The target was cytochrome B5 from Clostridium: MPTEFTINELQKYNGRNGMAALVAINGTVYDVADVKAWQNGVHFGVMAGKDVTKAFLNCHSENKDKILSNLRVVGTLID

The starting nanobody, numbered sequentially along its chain: DVQLVESGGGLVQPGGSLRLSCAASESISNINNLAWYRQGPGEQRELVAVIANNGNTLYADSVKGRFTISRDNAKNMVYLLMSNLRPEDTAVYYCNRGRRGPWGQGTQVTVSS

Predicted starting complex, target first:
């Protein structure tokens, strides 16, 4: 698994067919496979493999830094 | 464009330590990912470490446990503390924001007896 992802490469990591479940938020790529309490109302199975910045910021405006601090960073978006 | 200027490189012996600095021309408070890259002789530039605004970090496997990235948003600085240096760490080190924008001149680190 790379540590730098284009948006197209990220799409492969959708949590299906044995692939890791990854999301991008503000250009940082996080592993969300084991996060049961992922940001109250965001469902990783639906949003894995995507840049979810807008949805995350709209949904969790009060607790963003705390939620992000609990996520495992696996890489960054490029391009 | 924010300009990022690297410094603190030099000649060190194997097992030694060195701290690199990256000074930004503008505020980095709104830049989420700041990173160190390196390019050894005849090699492509590779990612070394990343630090996000929330303090989350990522390290290349080759430097885990030896290098520490940090940032000081108030001073517009990014740092790379390198410990237990090895000859294979010899490279020009660059600071960048996820391969976006211009690359600086870099700072040479040479690890040799």
């Amino acid at each position: 698994m790379p540590t730098e992802f284009t948006i197209n490469e990220l799409q492969k990591y959708n949590g299906r067919n044995g692939m890791a479940a990854l999301v991008a938020i503000n250009g940082t790529v996080y592993d969300v496979a084991d996060v049961k309490a992922w940001q109250n109302g965001v469902h990783f199975g639906v949003m894995a493999g995507k840049d979810v910045t807008k949805a995350f910021l709209n949904c969790h405006s009060e607790n963003k830094d705390k939620i992000l601090s609990n996520l495992r960073v696996v890489g960054t978006l490029i391009d | 464009d924010v300009q990022l200027v690297e410094s603190g490189g030099g000649l060190v012996q194997p097992g030694g330590s060195l701290r690199l600095s990256c000074a930004a021309s503008e505020s980095i408070s709104n830049i989420n990912n700041l990173a160190w890259y390196r390019q050894g002789p005849g090699e492509q530039r590779e990612l070394v470490a990343v630090i996000a605004n929330n303090g989350n970090t990522l390290y290349a496997d080759s430097v885990k446990g030896r290098f520490t990235i940090s940032r000081d948003n108030a001073k517009n600085m990014v740092y790379l503390l390198m410990s237990n240096l090895r000859p294979e760490d010899t490279a020009v080190y660059y600071c960048n924001r996820g391969r976006r924008g211009p690359w600086g001149q870099g700072t040479q680190v040479t690890v040799s007896s």

All structures and effects on binding here were computed rather than measured, each verdict reflecting how a model judged the predicted interface.

The first design, V50->S + T57->V in the nanobody's CDR2, was inferior to the starting sequence by the score. It traded a hydrophobic side chain for a hydroxyl at one position and did the reverse at the other. Neither nanobody could be placed reliably on the target, so contacts offered no explanation, and the starting sequence remained the current lead.

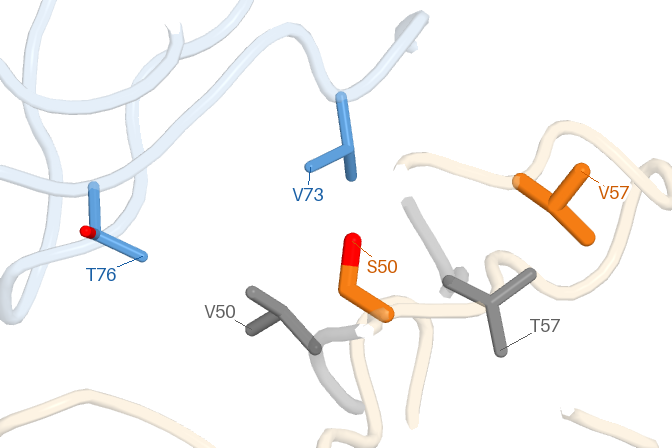
V50->S + T57->V near target V73 and T76, with old side chains in gray, new ones in orange and target residues in blue. The close-ups each come from a single predicted structure, whose polar contacts are dashed; the discussion ignores those that don't recur across predictions.

With V50->L + N56->W, the nanobody was expected to be a weaker binder. Both edits added hydrophobic bulk to CDR2, and the second replaced a compact amide with a broad aromatic ring. The binding mode stayed unresolved despite the extra surface.

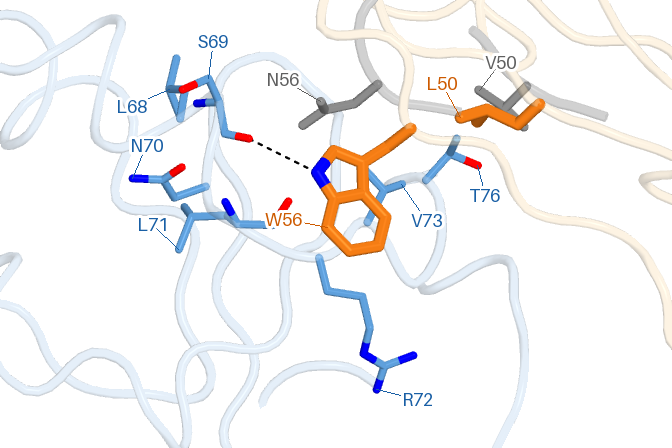
N56->W + V50->L beside the target stretch from L68 to V73 and target T76.

N32->I + R99->N was expected to reduce affinity. CDR1 gained a branched hydrocarbon while CDR3 gave up a long, positively charged side chain. Without a dependable complex before or after, the cost could not be traced to any contact.

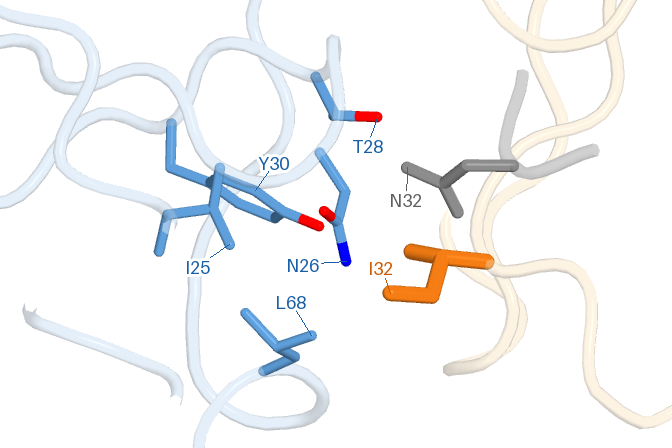
N32->I with target I25, N26, T28, Y30 and L68.

The design N54->Q + N56->Y + L58->Y + R99->N came out inferior by the score. It lengthened one amide in CDR2, added two phenolic rings there and removed a charge from CDR3. Tyrosine is common in antibody binding sites, but this combination found no settled position on the target.

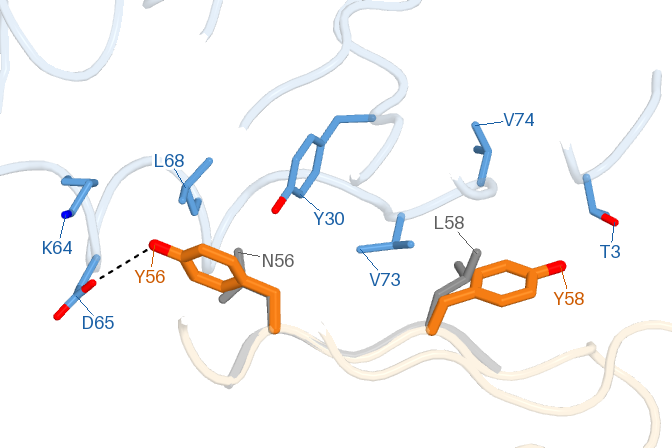
N56->Y + L58->Y near target T3, Y30, D65, L68 and V73, with the old binder laid onto the new pose.

N33->R + N54->G + L58->I + R100->Y gave what was expected to be a weaker binder. The edits put a positive charge into CDR1, allowed CDR2 more backbone freedom and exchanged a CDR3 charge for a ring. Placement was still too uncertain to interpret.

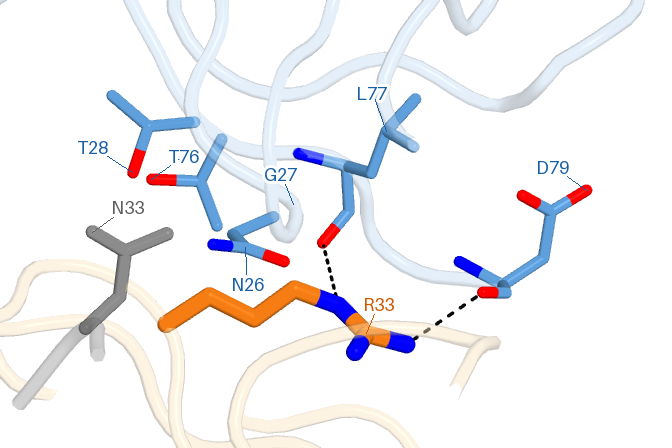
N33->R among target N26, G27, T28, T76, L77 and D79.

N32->F + N54->K was expected to enhance affinity, and this design became the current lead. A defined complex now emerged. In CDR1, F32 lay against target N26 and L68, while in CDR2, K54 rested on D65 and S69 of a target helix and formed a salt bridge with D65. A ring covering an exposed leucine and a charge pair nearby plausibly fixed the nanobody's orientation together, although their shares could not be separated.

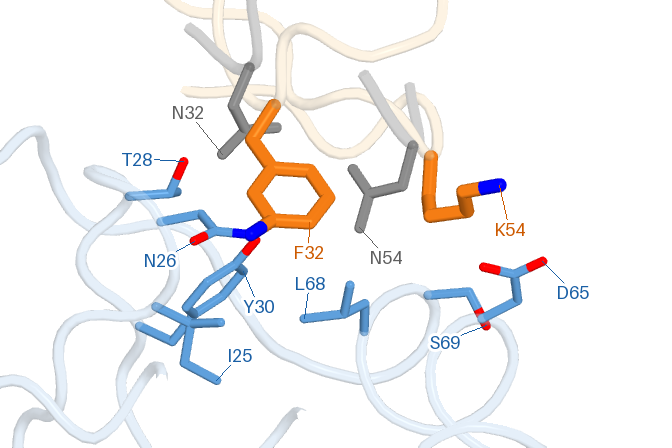
N32->F + N54->K with target N26, Y30, D65, L68 and S69.

Made on this new background, F32->S + V50->H + N56->T + G98->F was far inferior by the score. In the current lead, F32 met target N26 and L68, V50 sat against target T76, and G98 only grazed target L77 and I78. Binder N56 hydrogen-bonded to the backbone of target L68 and L71 while touching S69 and V73. The variant had no reliable placement. Losing the ring and the amide's reach could each have contributed, as could crowding from the two larger side chains.

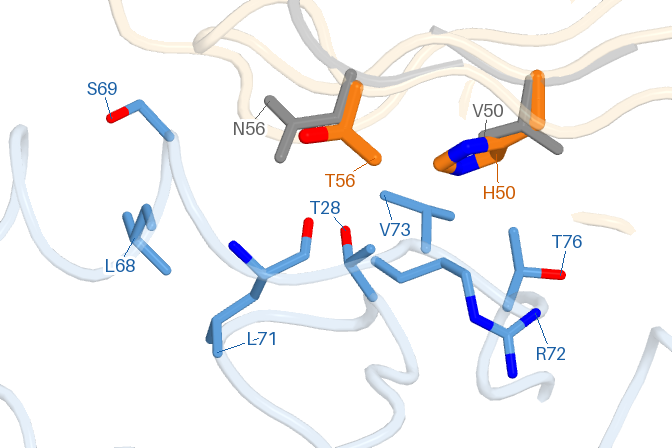
N56->T + V50->H laid onto the earlier design's pose, near target L68, S69, L71, V73 and T76.

F32->Y + K54->Y + L58->I + R99->M was expected to reduce affinity sharply. Two salt bridges lost their positive partners, K54 opposite target D65 and R99 opposite target E4. The edits also reshaped L58, which had covered target T3, V73 and V74, and added a hydroxyl to the F32 ring. The lost charge pairs were one possible reason that the complex became undefined, but nothing isolated them.

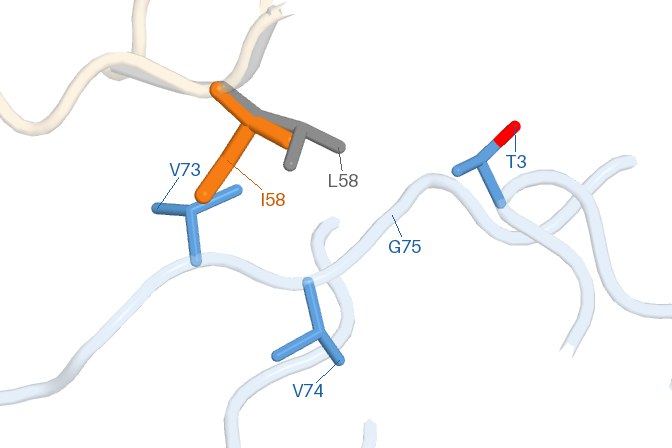
L58->I laid onto the earlier design's pose, beside target T3, V73, V74 and G75.

The pair K54->E + L58->M was superior by the score and was carried forward. Position 54 gave up its salt bridge to target D65, and the glutamate instead hydrogen-bonded to target Y30 and lay against Y30 and L68. That bridge was evidently dispensable. M58 kept the leucine's partners, target T3, V73 and V74, a largely nonpolar patch to which a flexible methionine could plausibly mould itself. Elsewhere, framework L47 gained contact with target T3, and binder N56 lost its packing against target V73.

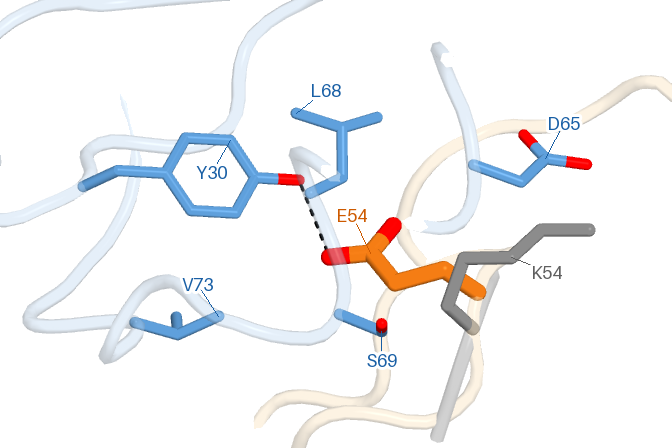
K54->E with target Y30, D65, L68, S69 and V73.

A design carrying N33->L + V50->W + R99->K + R100->S was expected to be a much weaker binder. N33 had hydrogen-bonded to target T28 and to the backbone of target N26 and G27, which a leucine side chain cannot do. R100 had reached the backbone of target L77 and paired with target D79, probably beyond a serine's range. Tryptophan may also have been too large for the valine's place on target T76, though lysine preserved the charge facing target E4. No trustworthy complex remained to distinguish these explanations.

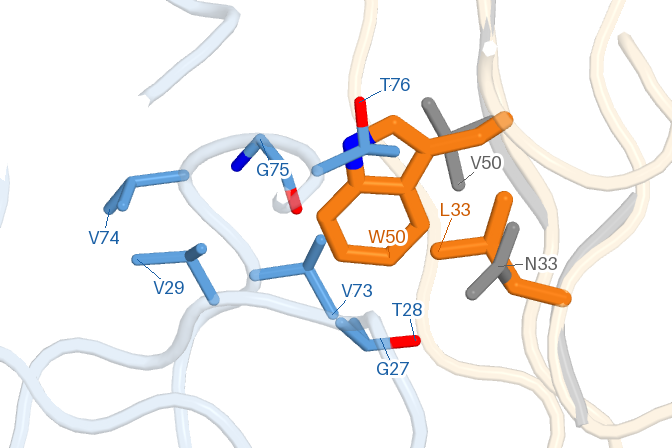
N33->L + V50->W laid onto the earlier design's pose, near target G27, T28, V73 and T76.

N56->S + G98->L proved far inferior by the score. In the current lead, N56 hydrogen-bonded to the backbone of target L68, S69 and L71, around the end of the helix, whereas G98 merely brushed target L77. Serine may have been too short to maintain those bonds. The variant could not be positioned with confidence, however, and this design alone did not separate the two edits.

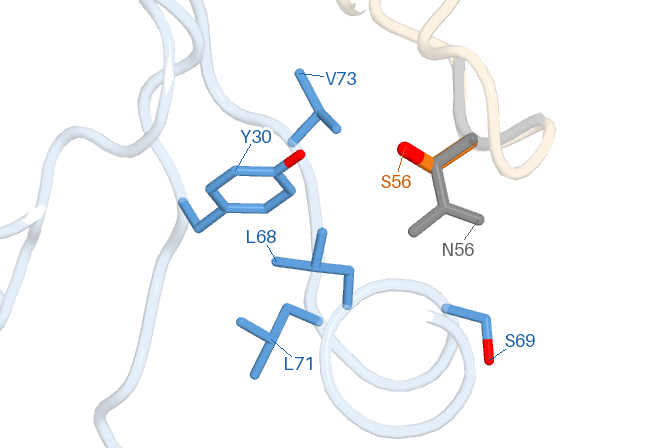
N56->S laid onto the earlier design's pose, with target Y30, L68, S69, L71 and V73.

For E54->W + G98->I, a large reduction in affinity was expected. Tryptophan removed the carboxylate that had hydrogen-bonded to target Y30, and isoleucine put a stiff, branched residue where glycine had skimmed target L77. The binding mode became uncertain, perhaps because one or both loops could not accommodate the new shape.

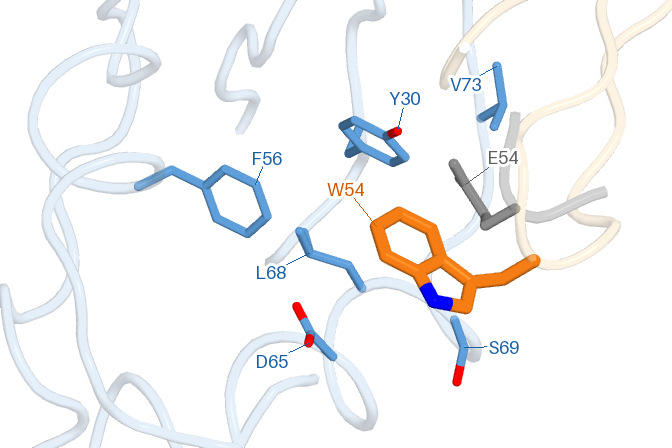
E54->W among target Y30, F56, D65, L68, S69 and V73.

T57->V + M58->T was expected to make a far weaker binder. T57 had made only glancing contact with target V73, but M58 had spread across target T3, V73 and V74. A short, polar threonine would probably cover that patch poorly, which may explain the loss of a defined complex. Still, T57->V had also appeared in an earlier unfavorable design and could not be assumed harmless.

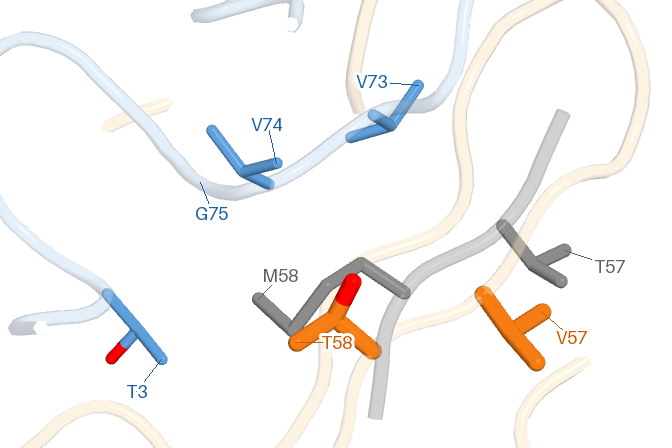
M58->T + T57->V beside target T3, V73, V74 and G75.

By the score, F32->Y + V50->L + E54->D + R99->K was greatly inferior. Each edit was chemically conservative, yet each altered a contacting residue: F32 on target N26, V50 on target T76, E54 on target Y30 and L68, and R99 on target E4. Aspartate keeps glutamate's charge with less reach, and lysine lacks arginine's flat hydrogen-bonding group. The absence of a reliable placement suggested that exact geometry mattered as well as chemical class.

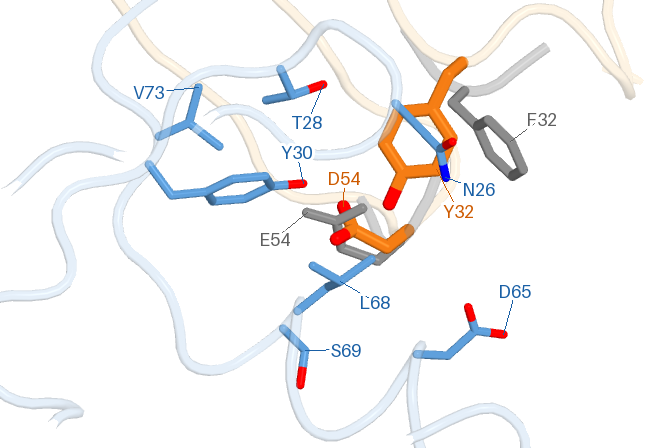
E54->D + F32->Y with target N26, T28, Y30, D65 and L68.

F32->Y + R99->Y was expected to reduce affinity substantially. Tyrosine at 99 could not reproduce the salt bridge to target E4, and tyrosine at 32 brought a hydroxyl needing room and a partner near target N26. The complex was again poorly defined. Every design containing F32->Y had fared badly, though always in company with an edit at binder R99.

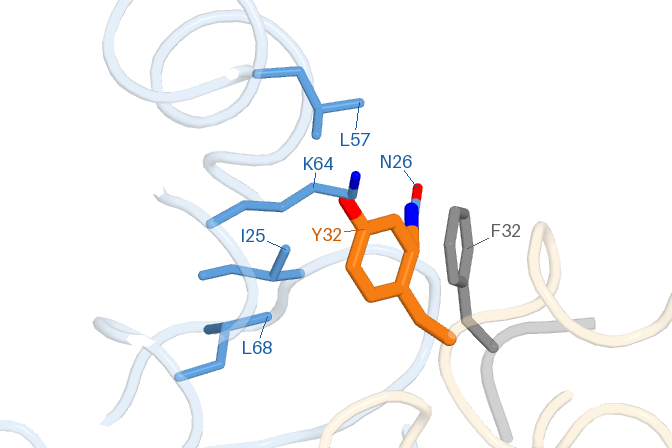
F32->Y near target I25, N26, L57, K64 and L68.

With N33->S + A52->V + G98->L + G101->D, the nanobody was expected to be a stronger binder, and it became the current lead. S33 kept the hydrogen bond to target T28 but released those to the backbone of target N26 and G27. V52 pressed against target T28, which alanine had scarcely reached, and L98 settled on target G27 and T76. D101 made no persistent contact. Meanwhile F32 added target I25, Y30 and L68 to its partners, E54 left target Y30, and R99 kept its salt bridge to target E4 but no longer packed against it.

Closer packing seemed to outweigh the lost hydrogen bonds, and the smaller serine may have made room for leucine over target G27. No edit could be credited alone, but the result showed that G98->L was acceptable in a suitable setting, which cast more suspicion on its earlier companion, N56->S.

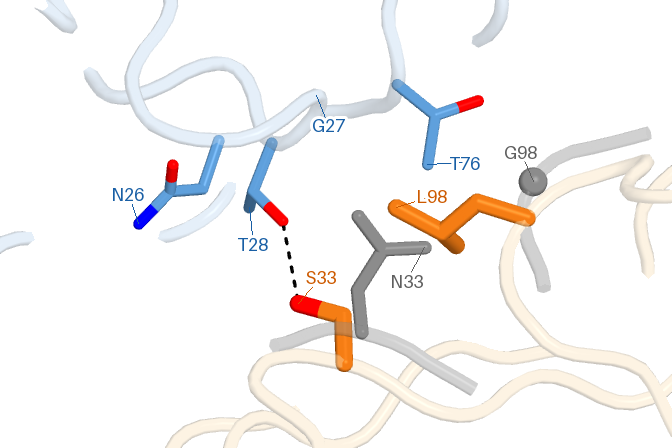
N33->S + G98->L with target N26, G27, T28 and T76.

F32->L + E54->G + L98->F + R99->W was far inferior to that design by the score. It removed the ring nested among target I25, N26, Y30 and L68, enlarged the residue on target G27 and T76, and abolished the salt bridge to target E4. Glycine eliminated a negative charge close to target D65, but also the side chain resting on target L68 and S69. Any electrostatic relief was apparently outweighed, and no clear binding mode survived.

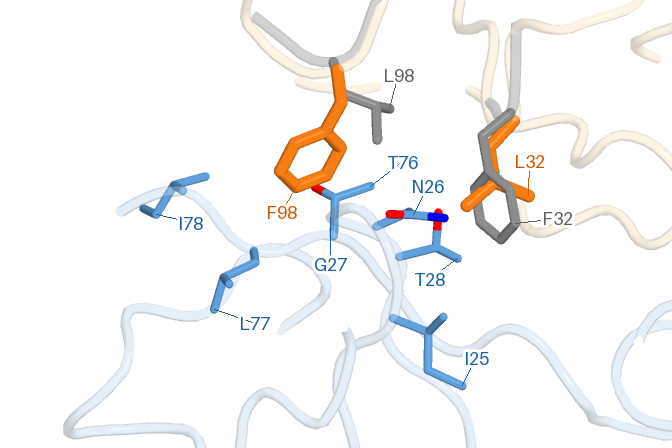
L98->F + F32->L laid onto the earlier design's pose, near target I25, N26, G27, T28 and T76.

The edits N56->G + L98->V were expected to yield a much weaker binder. Glycine had no side chain to replace the N56 hydrogen bonds to the backbone of target L68 and L71, and valine may have fallen short of target G27 and T76. The variant lacked a dependable placement. Its outcome fitted a need for asparagine at 56, although that position was never changed alone.

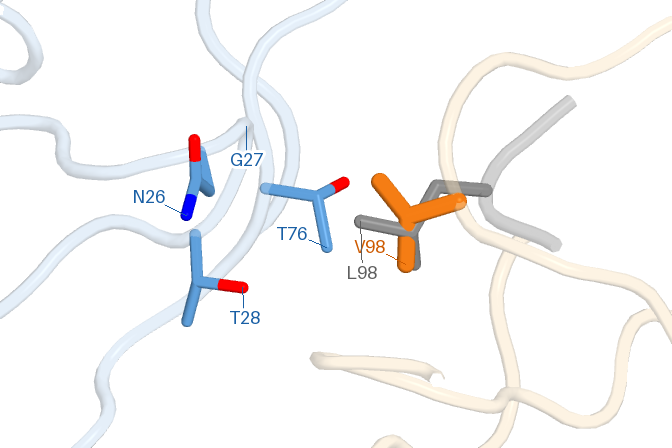
L98->V beside target N26, G27, T28 and T76.

V50->A + R99->Y was expected to reduce affinity greatly. Alanine trimmed away the methyl groups available to meet target T76, and tyrosine removed the charge paired with target E4. Either loss might have loosened the complex, which could no longer be modelled reliably.

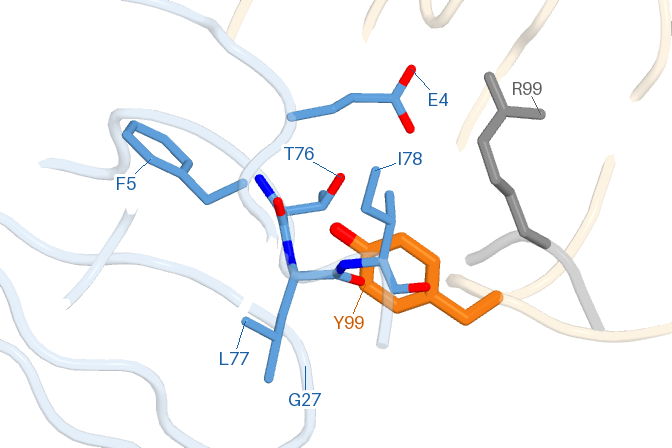
R99->Y laid onto the earlier design's pose, with target E4, F5, T76, L77 and I78.

The best design overall carried N32->F + N33->S + A52->V + N54->E + L58->M + G98->L + G101->D. It was far superior to the start by the score, and its interface was predicted with moderate confidence.

Its sequence: DVQLVESGGGLVQPGGSLRLSCAASESISNIFSLAWYRQGPGEQRELVAVIVNEGNTMYADSVKGRFTISRDNAKNMVYLLMSNLRPEDTAVYYCNRLRRDPWGQGTQVTVSS

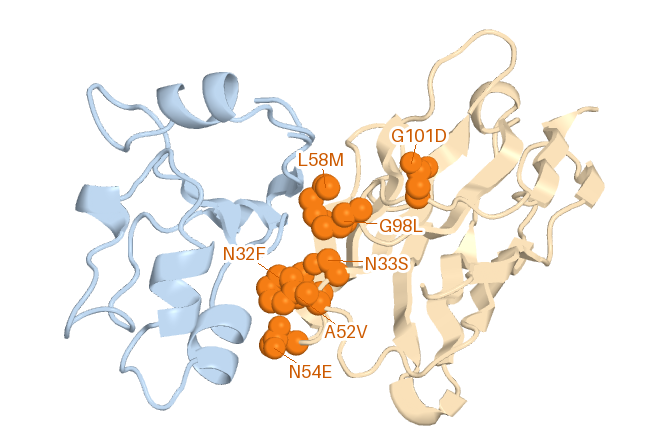
The whole final complex, with the target in pale blue, the binder in pale orange and side chains that differ from the start as orange spheres.

The predictions favored a binder that covered the target's strands and neighboring helix with closely fitted nonpolar side chains. On the nanobody, these were phenylalanine at 32 against target I25, N26, Y30 and L68, valines at 50 and 52 on target T76 and T28 respectively, methionine at 58 across target T3, V73 and V74, and leucine at 98 over target G27 and T76. Framework L47 added contact with target T3 and E4.

The favored polar anchors were a small hydrogen-bonding residue at 33 for target T28, asparagine at 56 for the backbone of target L68 and L71, and arginine at 99 for target E4. Position 54 accepted lysine or glutamate, suggesting that a long, flexible side chain along the helix mattered more than the sign of its charge.

The predictions disfavored designs that replaced binder V50, N56 or R99, exchanged F32 even for tyrosine, put aromatic or shorter residues in place of the charged one at 54, or used side chains branched near the backbone at 58 or 98. Because edits always came in groups, these preferences were inferences from combinations.